The anti-sigma factor antagonist of Bacillota presents a site of mixed chemistry. Its loops carry acidic side chains beside exposed tyrosines, while its helices offer hydroxyl groups, a nonpolar patch and a lysine. A nanobody must meet charged, aromatic and aliphatic surfaces with a single face.

The target sequence is: MSLEVSKKYQEEQNVWIIKPVGEVDIYTSEEFKTLLVQSIEEKKSDLIVDGENLDYIDSTGLGVLISALKKAKEYEKSISIINIKPSIKKLFELTSLNKVFTIKE

The starting nanobody, numbered sequentially rather than by an antibody scheme, is: EVQLVESGGGLVQAGGSLRLSCAASGFTSSFYPMYWYRQAPGKQRVVVASINMMGKTKYSNSVKGRFTISRDNAKNTVYLQMNSLKPEDTAVYYCARDTIEAAEVIIHWGQGTQVTVSS

Folding the sequences together gives this model.
Amino acid sequence: MSLEVSKKYQEEQNVWIIKPVGEVDIYTSEEFKTLLVQSIEEKKSDLIVDGENLDYIDSTGLGVLISALKKAKEYEKSISIINIKPSIKKLFELTSLNKVFTIKE
Amino acid sequence: EVQLVESGGGLVQAGGSLRLSCAASGFTSSFYPMYWYRQAPGKQRVVVASINMMGKTKYSNSVKGRFTISRDNAKNTVYLQMNSLKPEDTAVYYCARDTIEAAEVIIHWGQGTQVTVSS
């Protein structure tokens, strides 16, 4: 059991706040992708990933975020990333995904 | 150019052991999550073992306790030690790495090595 996700919809901003706890890797990525895509489809909303408790993410997990962003763009929405560890922020920088996602500390 | 070359497959009796090797070139394997997949005849490729960028290992339930993935950074090589082999472990085994290039997931595969476990 290496990933748990909580989510909260904020009506005033039409945004999902998604808080993954643990690791997003090849073993957890499909479930995480399904959750993100379904949340976006349900409300046709922007999405914030709150990485406060995100311990690990790799290229497989970044691929999940890319898939979710493609879905959000179908509704002219976007995805922001907040509260990620410096090592994870560096991974976004090394892959140039910091130019695609809005990253806040 | 990125290359992954698997070796060490063969025919073994049930209960036996094999060690697979994946020699990587064109990249530093310790900077990526690395995977062993297998593909039985007529089935899809499935991951059986992984080692992440922090060195943490994970396994599918079907091989947990029997297979061990490891990495030798000096040789840029990933291993799969397979113990207590069963006929259902018969498959082509592939070493793999994925990466992100231009916002796309790219998977790099080796050529595969055949493991056949006789009863």

All structures and binding outcomes here are in silico predictions from a model's assessment of the interface, not measurements. At the outset, the nanobody's CDR2 lies against the target's loops, CDR3 meets the helices, and CDR1 touches both. Each step changes the parent, meaning the best nanobody so far.

## Step 1: M53→V

M53→V in CDR2 is predicted to impair binding. Methionine rests against target Y56 and D58, and its backbone hydrogen-bonds to that tyrosine. The valine variant cannot be placed reliably, perhaps because a short, branched side chain fails to span this surface.

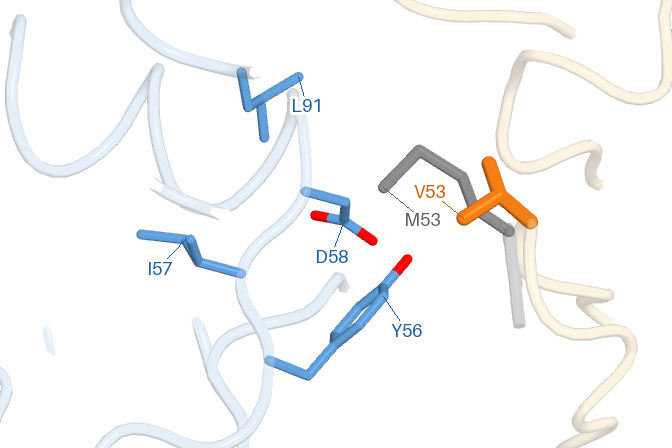
M53→V near target Y56 and D58, with the old side chain in gray, the new one in orange and target residues in blue. These views use one predicted model apiece and draw its polar contacts as dashes; a bond that most other predictions lack is treated as absent in the text.

## Step 2: K58→D

K58→D in CDR2 underperforms in silico. Lysine forms salt bridges with target E23 and D25, hydrogen-bonds to target S2, and meets target Y27 through packing and a backbone hydrogen bond. With aspartate the binding geometry is uncertain, and repulsion from the two target acids is a likely cause.

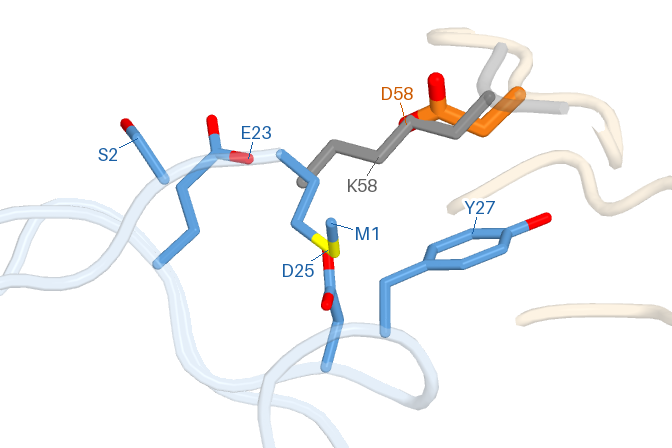
K58→D beside target S2, E23, D25 and Y27.

## Step 3: V105→L

With V105→L in CDR3, the modelled interface improves. Valine only grazes target G63, whereas leucine settles against target S59. The extra carbon appears to bring the side chain within packing distance of the helix, and L105 is carried forward.

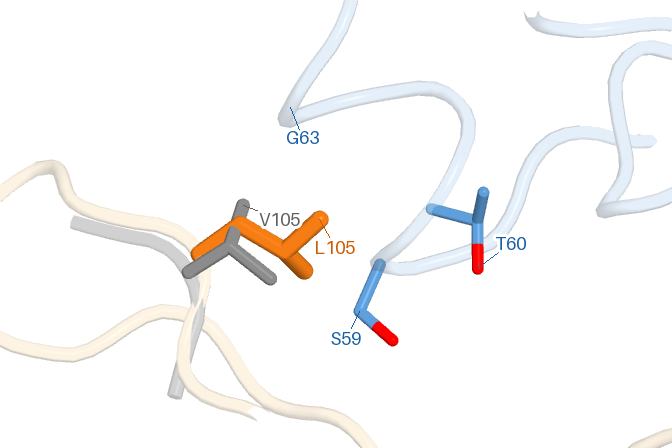
V105→L with target S59, T60 and G63.

## Step 4: M53→P

M53→P underperforms the parent in silico. Where methionine covers target Y56 and D58, proline just brushes the tyrosine. Its compact ring probably lacks the reach, and may also constrain the CDR2 backbone.

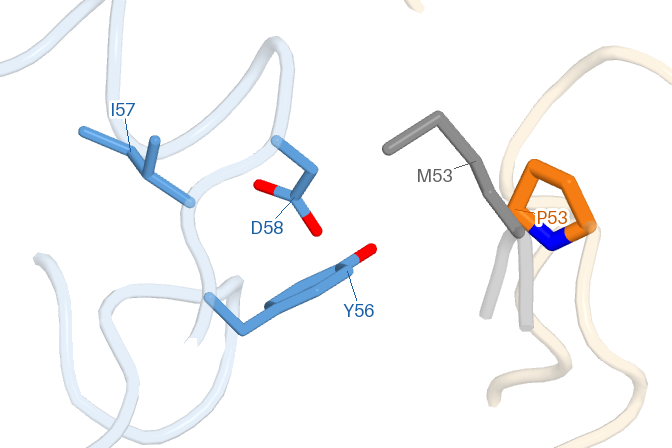
M53→P near target Y56, I57 and D58.

## Step 5: L105→D

L105→D is predicted to impair binding severely. Leucine lies against target S59, but no dependable arrangement emerges for the aspartate variant. A carboxylate here would plausibly have to shed water without gaining a compensating partner.

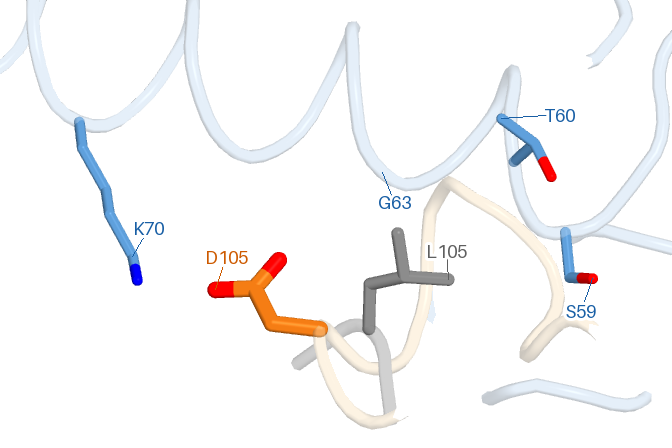
L105→D, laid onto the parent's pose, with target S59, T60, G63 and K70.

## Step 6: M53→F

M53→F leaves predicted binding about the same. Phenylalanine contacts target Y56 and D58 just as methionine does. Set beside valine and proline, this suggests that the position needs a long nonpolar side chain, aromatic or not. The parent keeps M53.

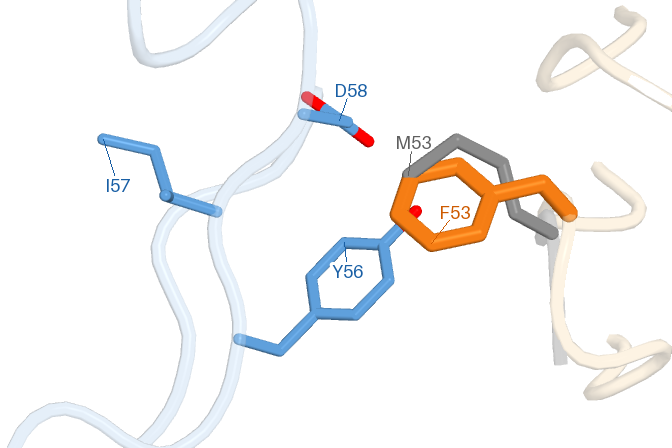
M53→F alongside target Y56, I57 and D58.

## Step 7: L105→Q

The modelled interface deteriorates with L105→Q. Glutamine leans on target G63 in place of S59, and binder D98 loses a hydrogen bond to target S59. A polar amide seems less suited here than leucine's hydrocarbon, though it costs less than aspartate.

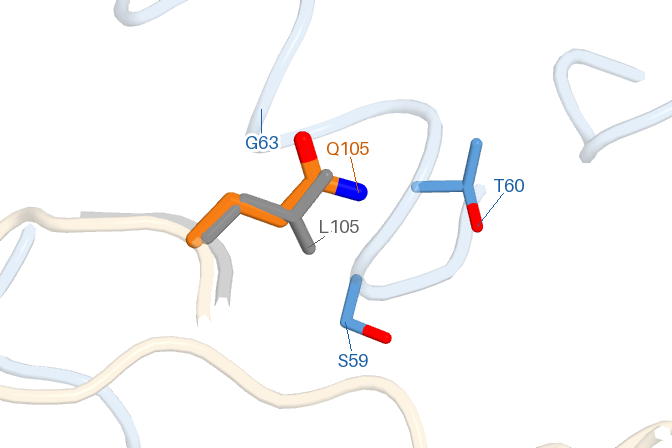
L105→Q near target S59, T60 and G63.

## Step 8: I100→M

I100→M in CDR3 underperforms in silico by a wide margin. Isoleucine nestles among target S59, L62, I66, T95 and L97, a largely nonpolar patch on the helices. Methionine yields no trustworthy placement, which suggests that hydrophobicity cannot substitute for isoleucine's compact, branched shape.

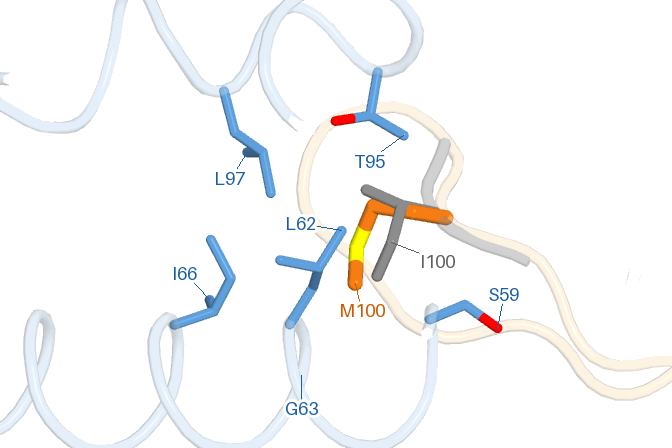
I100→M among target S59, L62, I66, T95 and L97.

## Step 9: M54→Y

M54→Y in CDR2 is predicted to improve binding. Both side chains lie against target Y56, but tyrosine offers it a broad, rigid aromatic surface. That may outweigh the contact that neighbouring binder M53 loses with target D58. Y54 joins the parent.

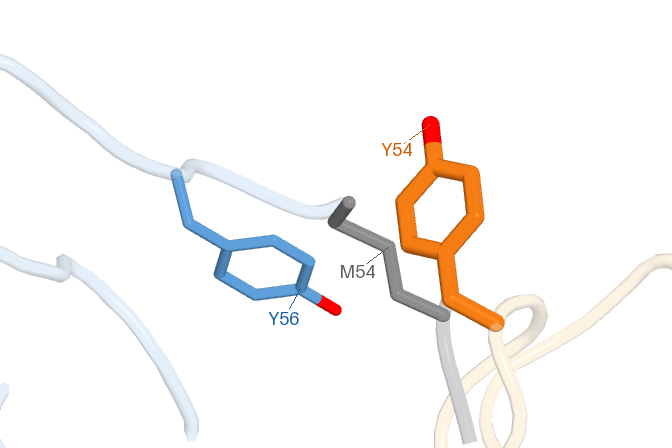
M54→Y next to target Y56.

## Step 10: I100→H

With I100→H, the modelled interface deteriorates sharply. Isoleucine's fit around target L62, I66 and L97 gives way to a complex with no well-defined geometry. A flat, polar imidazole is probably a poor match for these aliphatic side chains.

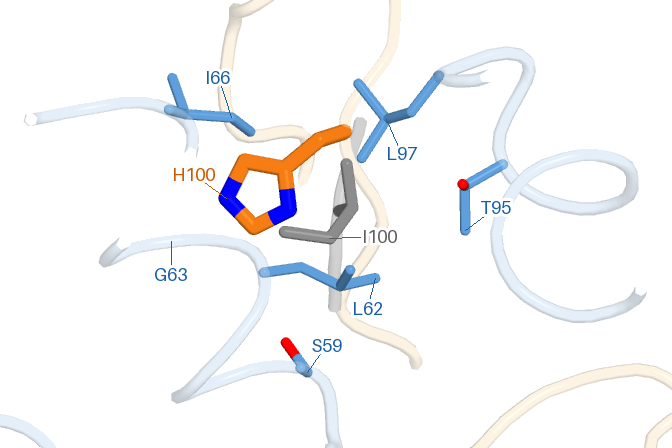
I100→H with target L62, I66, T95 and L97.

## Step 11: E104→D

E104→D in CDR3 underperforms in silico. Either acid forms a salt bridge with target K70, so the contacts do not explain the difference. Glutamate's additional methylene may let the charges pair with less strain.

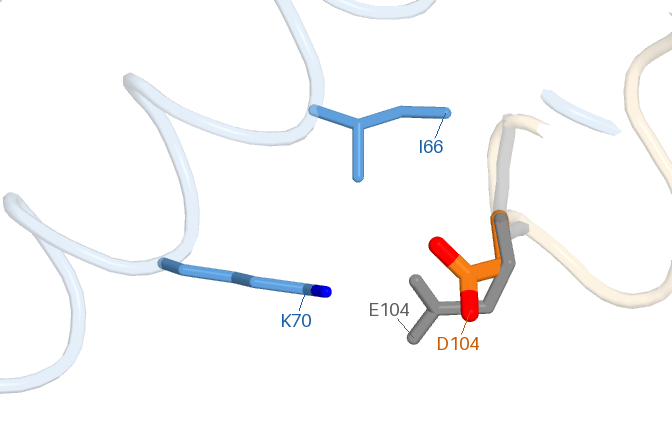
E104→D near target I66 and K70.

## Step 12: A103→R

A103→R in CDR3 roughly matches the parent in silico. Alanine scarcely reaches target I66 and L97, while arginine lies along target L97 and V100. Binder I100 loses its own contact with target L97, however, so gain and loss may cancel. The parent keeps A103.

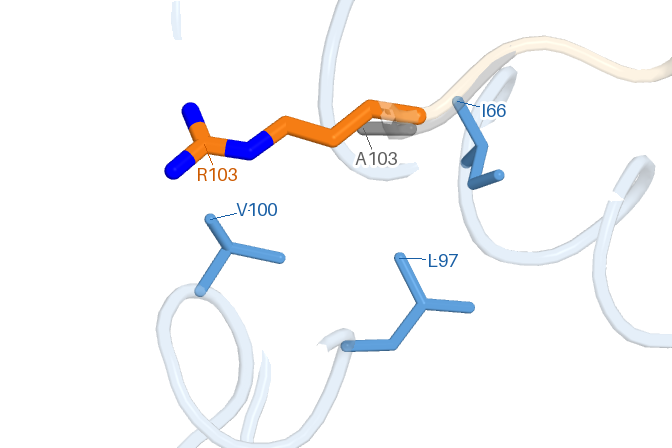
A103→R beside target I66, L97 and V100.

## Step 13: S50→T and N52→S

Together, S50→T and N52→S in CDR2 are predicted to impair binding greatly. Threonine still touches target Y27 but lacks the side-chain and backbone hydrogen bonds that binder S50 makes to it. At binder position 52, serine keeps asparagine's contact with target Y56.

Elsewhere, binder K58 gains packing against target D25, while binder I100 and L105 both lose theirs against target S59. The missing hydrogen bonds and a shift in seating could explain the decline, but neither change is tested alone.

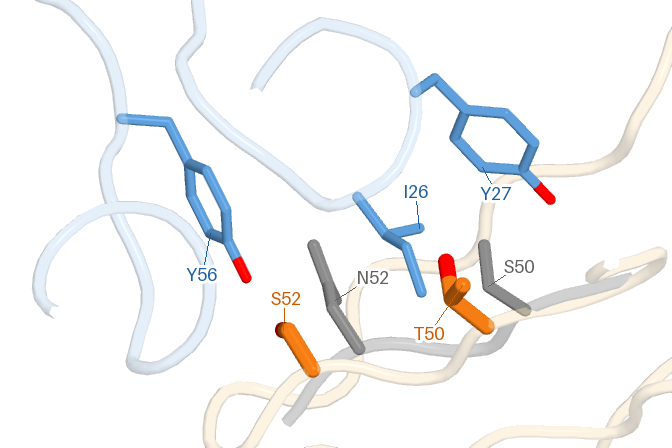
S50→T and N52→S with target I26, Y27 and Y56.

## Step 14: Y35→T and E104→D

Combining Y35→T in CDR1 with E104→D makes the modelled interface deteriorate steeply. Tyrosine presses on target I26 and hydrogen-bonds to target T60, whereas threonine hardly reaches I26. The salt bridge to target K70 persists.

Binder S50 also loses its packing and hydrogen bonds with target Y27, which now meets binder V47 and the backbone of binder V48, and binder K56 gains packing against target E23. Since E104→D alone costs less on the same parent, removing the tyrosine probably adds to the damage.

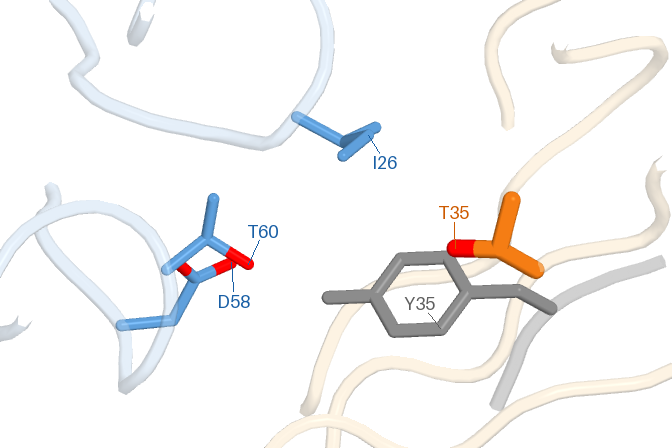
Y35→T near target I26, D58 and T60.

## Step 15: D98→S

D98→S in CDR3 outperforms the parent in silico. Aspartate hydrogen-bonds to target S59 and T60, while serine bonds to S59 alone, through both side chain and backbone. Removing a negative charge near target D58 may help, as may the lower cost of burying a neutral group. S98 is carried forward.

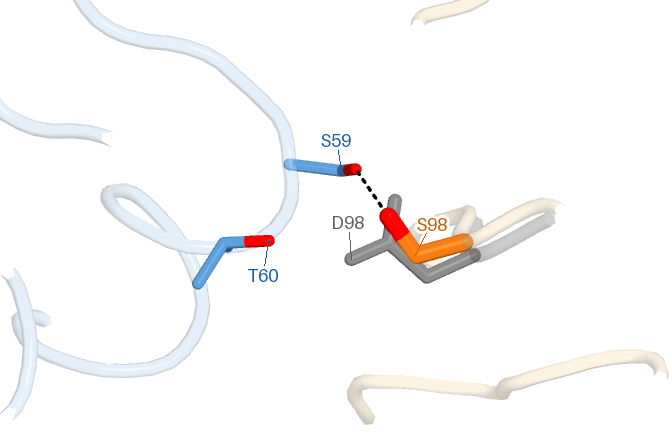
D98→S beside target S59 and T60.

## Step 16: I100→L

I100→L is predicted to impair binding heavily. Leucine retains contact with target S59, L62 and I66 but misses T95 and L97, and a hydrogen bond gained between binder K58 and target S2 does not compensate. Because the two side chains are isomers, the position of the branch appears decisive.

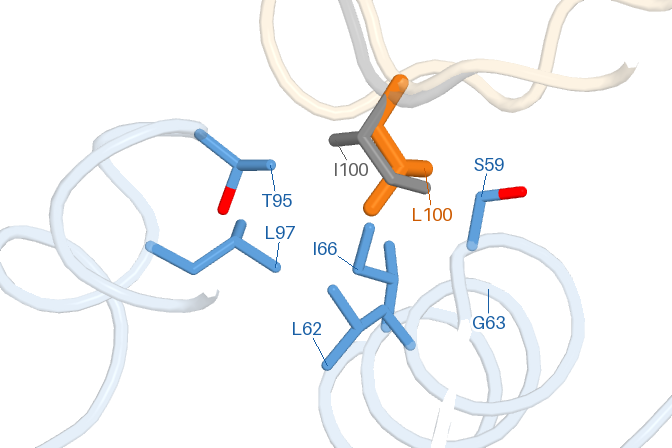
I100→L among target S59, L62, I66, T95 and L97.

## Step 17: Y59→F and S98→W

With Y59→F in CDR2 and S98→W in CDR3, the modelled interface improves. Either ring at binder position 59 only skims target Y27. Tryptophan gives up serine's hydrogen bonds to target S59 and lies against target T60. Binder L105 extends its packing to target T60 and G63, while binder Y35 loses its hydrogen bond to that threonine.

Broader packing over the helix may repay the lost polar bonds, although the contributions of the two changes cannot be separated. Both enter the parent.

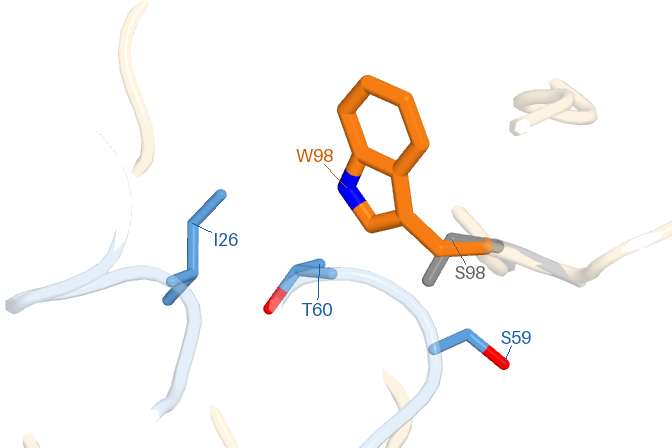
S98→W with target I26, S59 and T60.

## Step 18: I100→Y

I100→Y underperforms drastically in silico. The parent's isoleucine still sits among target S59, L62, I66, T95 and L97, but the tyrosine variant has no convincing bound position. Its long ring and polar tip probably cannot be accommodated in that space.

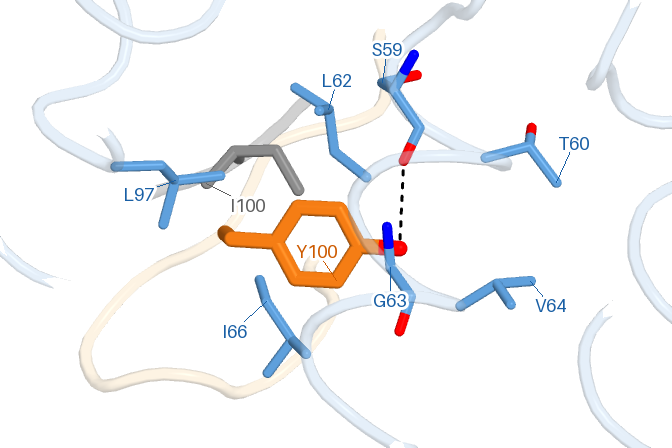
I100→Y near target S59, L62, G63, I66 and L97.

## Step 19: K58→E and F59→Y

The pair K58→E and F59→Y is predicted to impair binding severely. In the parent, lysine bridges target E23 and D25, and phenylalanine makes only glancing contact with target Y27. The variant's placement is too uncertain to assign contacts. Charge reversal is the likelier cause, since K58→D also underperforms and earlier parents tolerate Y59, but this step does not isolate it.

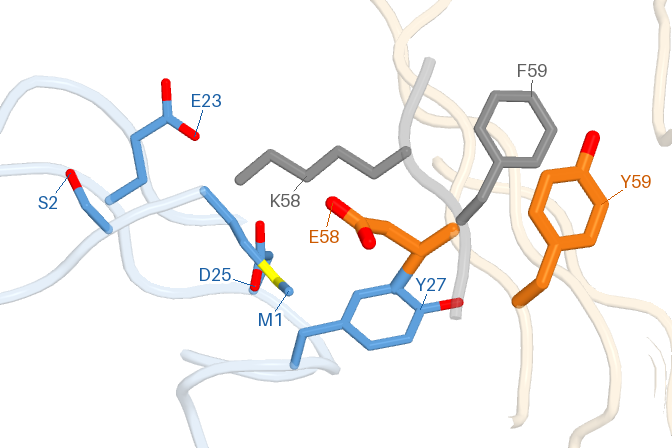
K58→E and F59→Y beside target E23, D25 and Y27.

## The resulting design

The best design is the parent formed in step 17, which far outperforms the start in silico and has a confidently predicted interface. Relative to the start, it carries M54→Y, Y59→F, D98→W and V105→L.

Its sequence is: EVQLVESGGGLVQAGGSLRLSCAASGFTSSFYPMYWYRQAPGKQRVVVASINMYGKTKFSNSVKGRFTISRDNAKNTVYLQMNSLKPEDTAVYYCARWTIEAAELIIHWGQGTQVTVSS

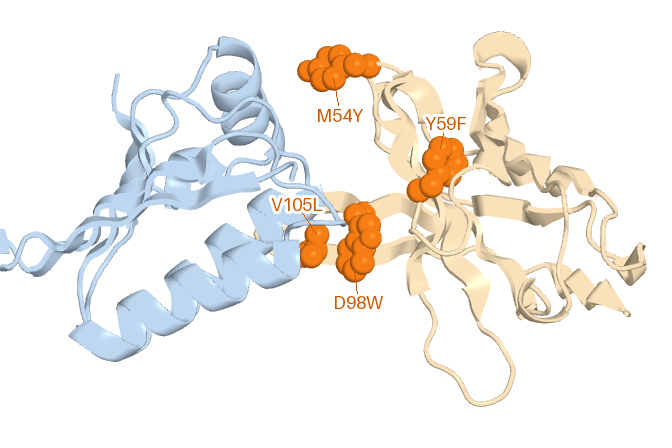
The whole final complex, with the target in pale blue, the nanobody in pale orange and the side chains that differ from the start as orange spheres.

## What the target asks of a binder

On the helices, the predictions favor closely fitted nonpolar side chains. Binder I100 is the most exacting position examined, with methionine, histidine, leucine and tyrosine all faring far worse against the patch around target L62, I66 and L97. Leucine is preferred at binder position 105, and glutamate over aspartate at 104, opposite target K70. At binder position 98, neutral residues are favored: serine over aspartate, and then tryptophan when accompanied by F59.

On the loops, the predictions favor positive charge facing target E23 and D25, supplied by binder K58 with K56 alongside. Target Y56 is best served by a long nonpolar residue, methionine or phenylalanine, at binder position 53 and by tyrosine at 54. Binder Y35 against target I26 and binder S50 bonded to target Y27 also appear worth keeping, though that evidence comes from paired changes.

The changes to avoid, on these predictions, are acids at binder position 58, polar or acidic groups at 105, short side chains at 53, and even conservative replacements of I100.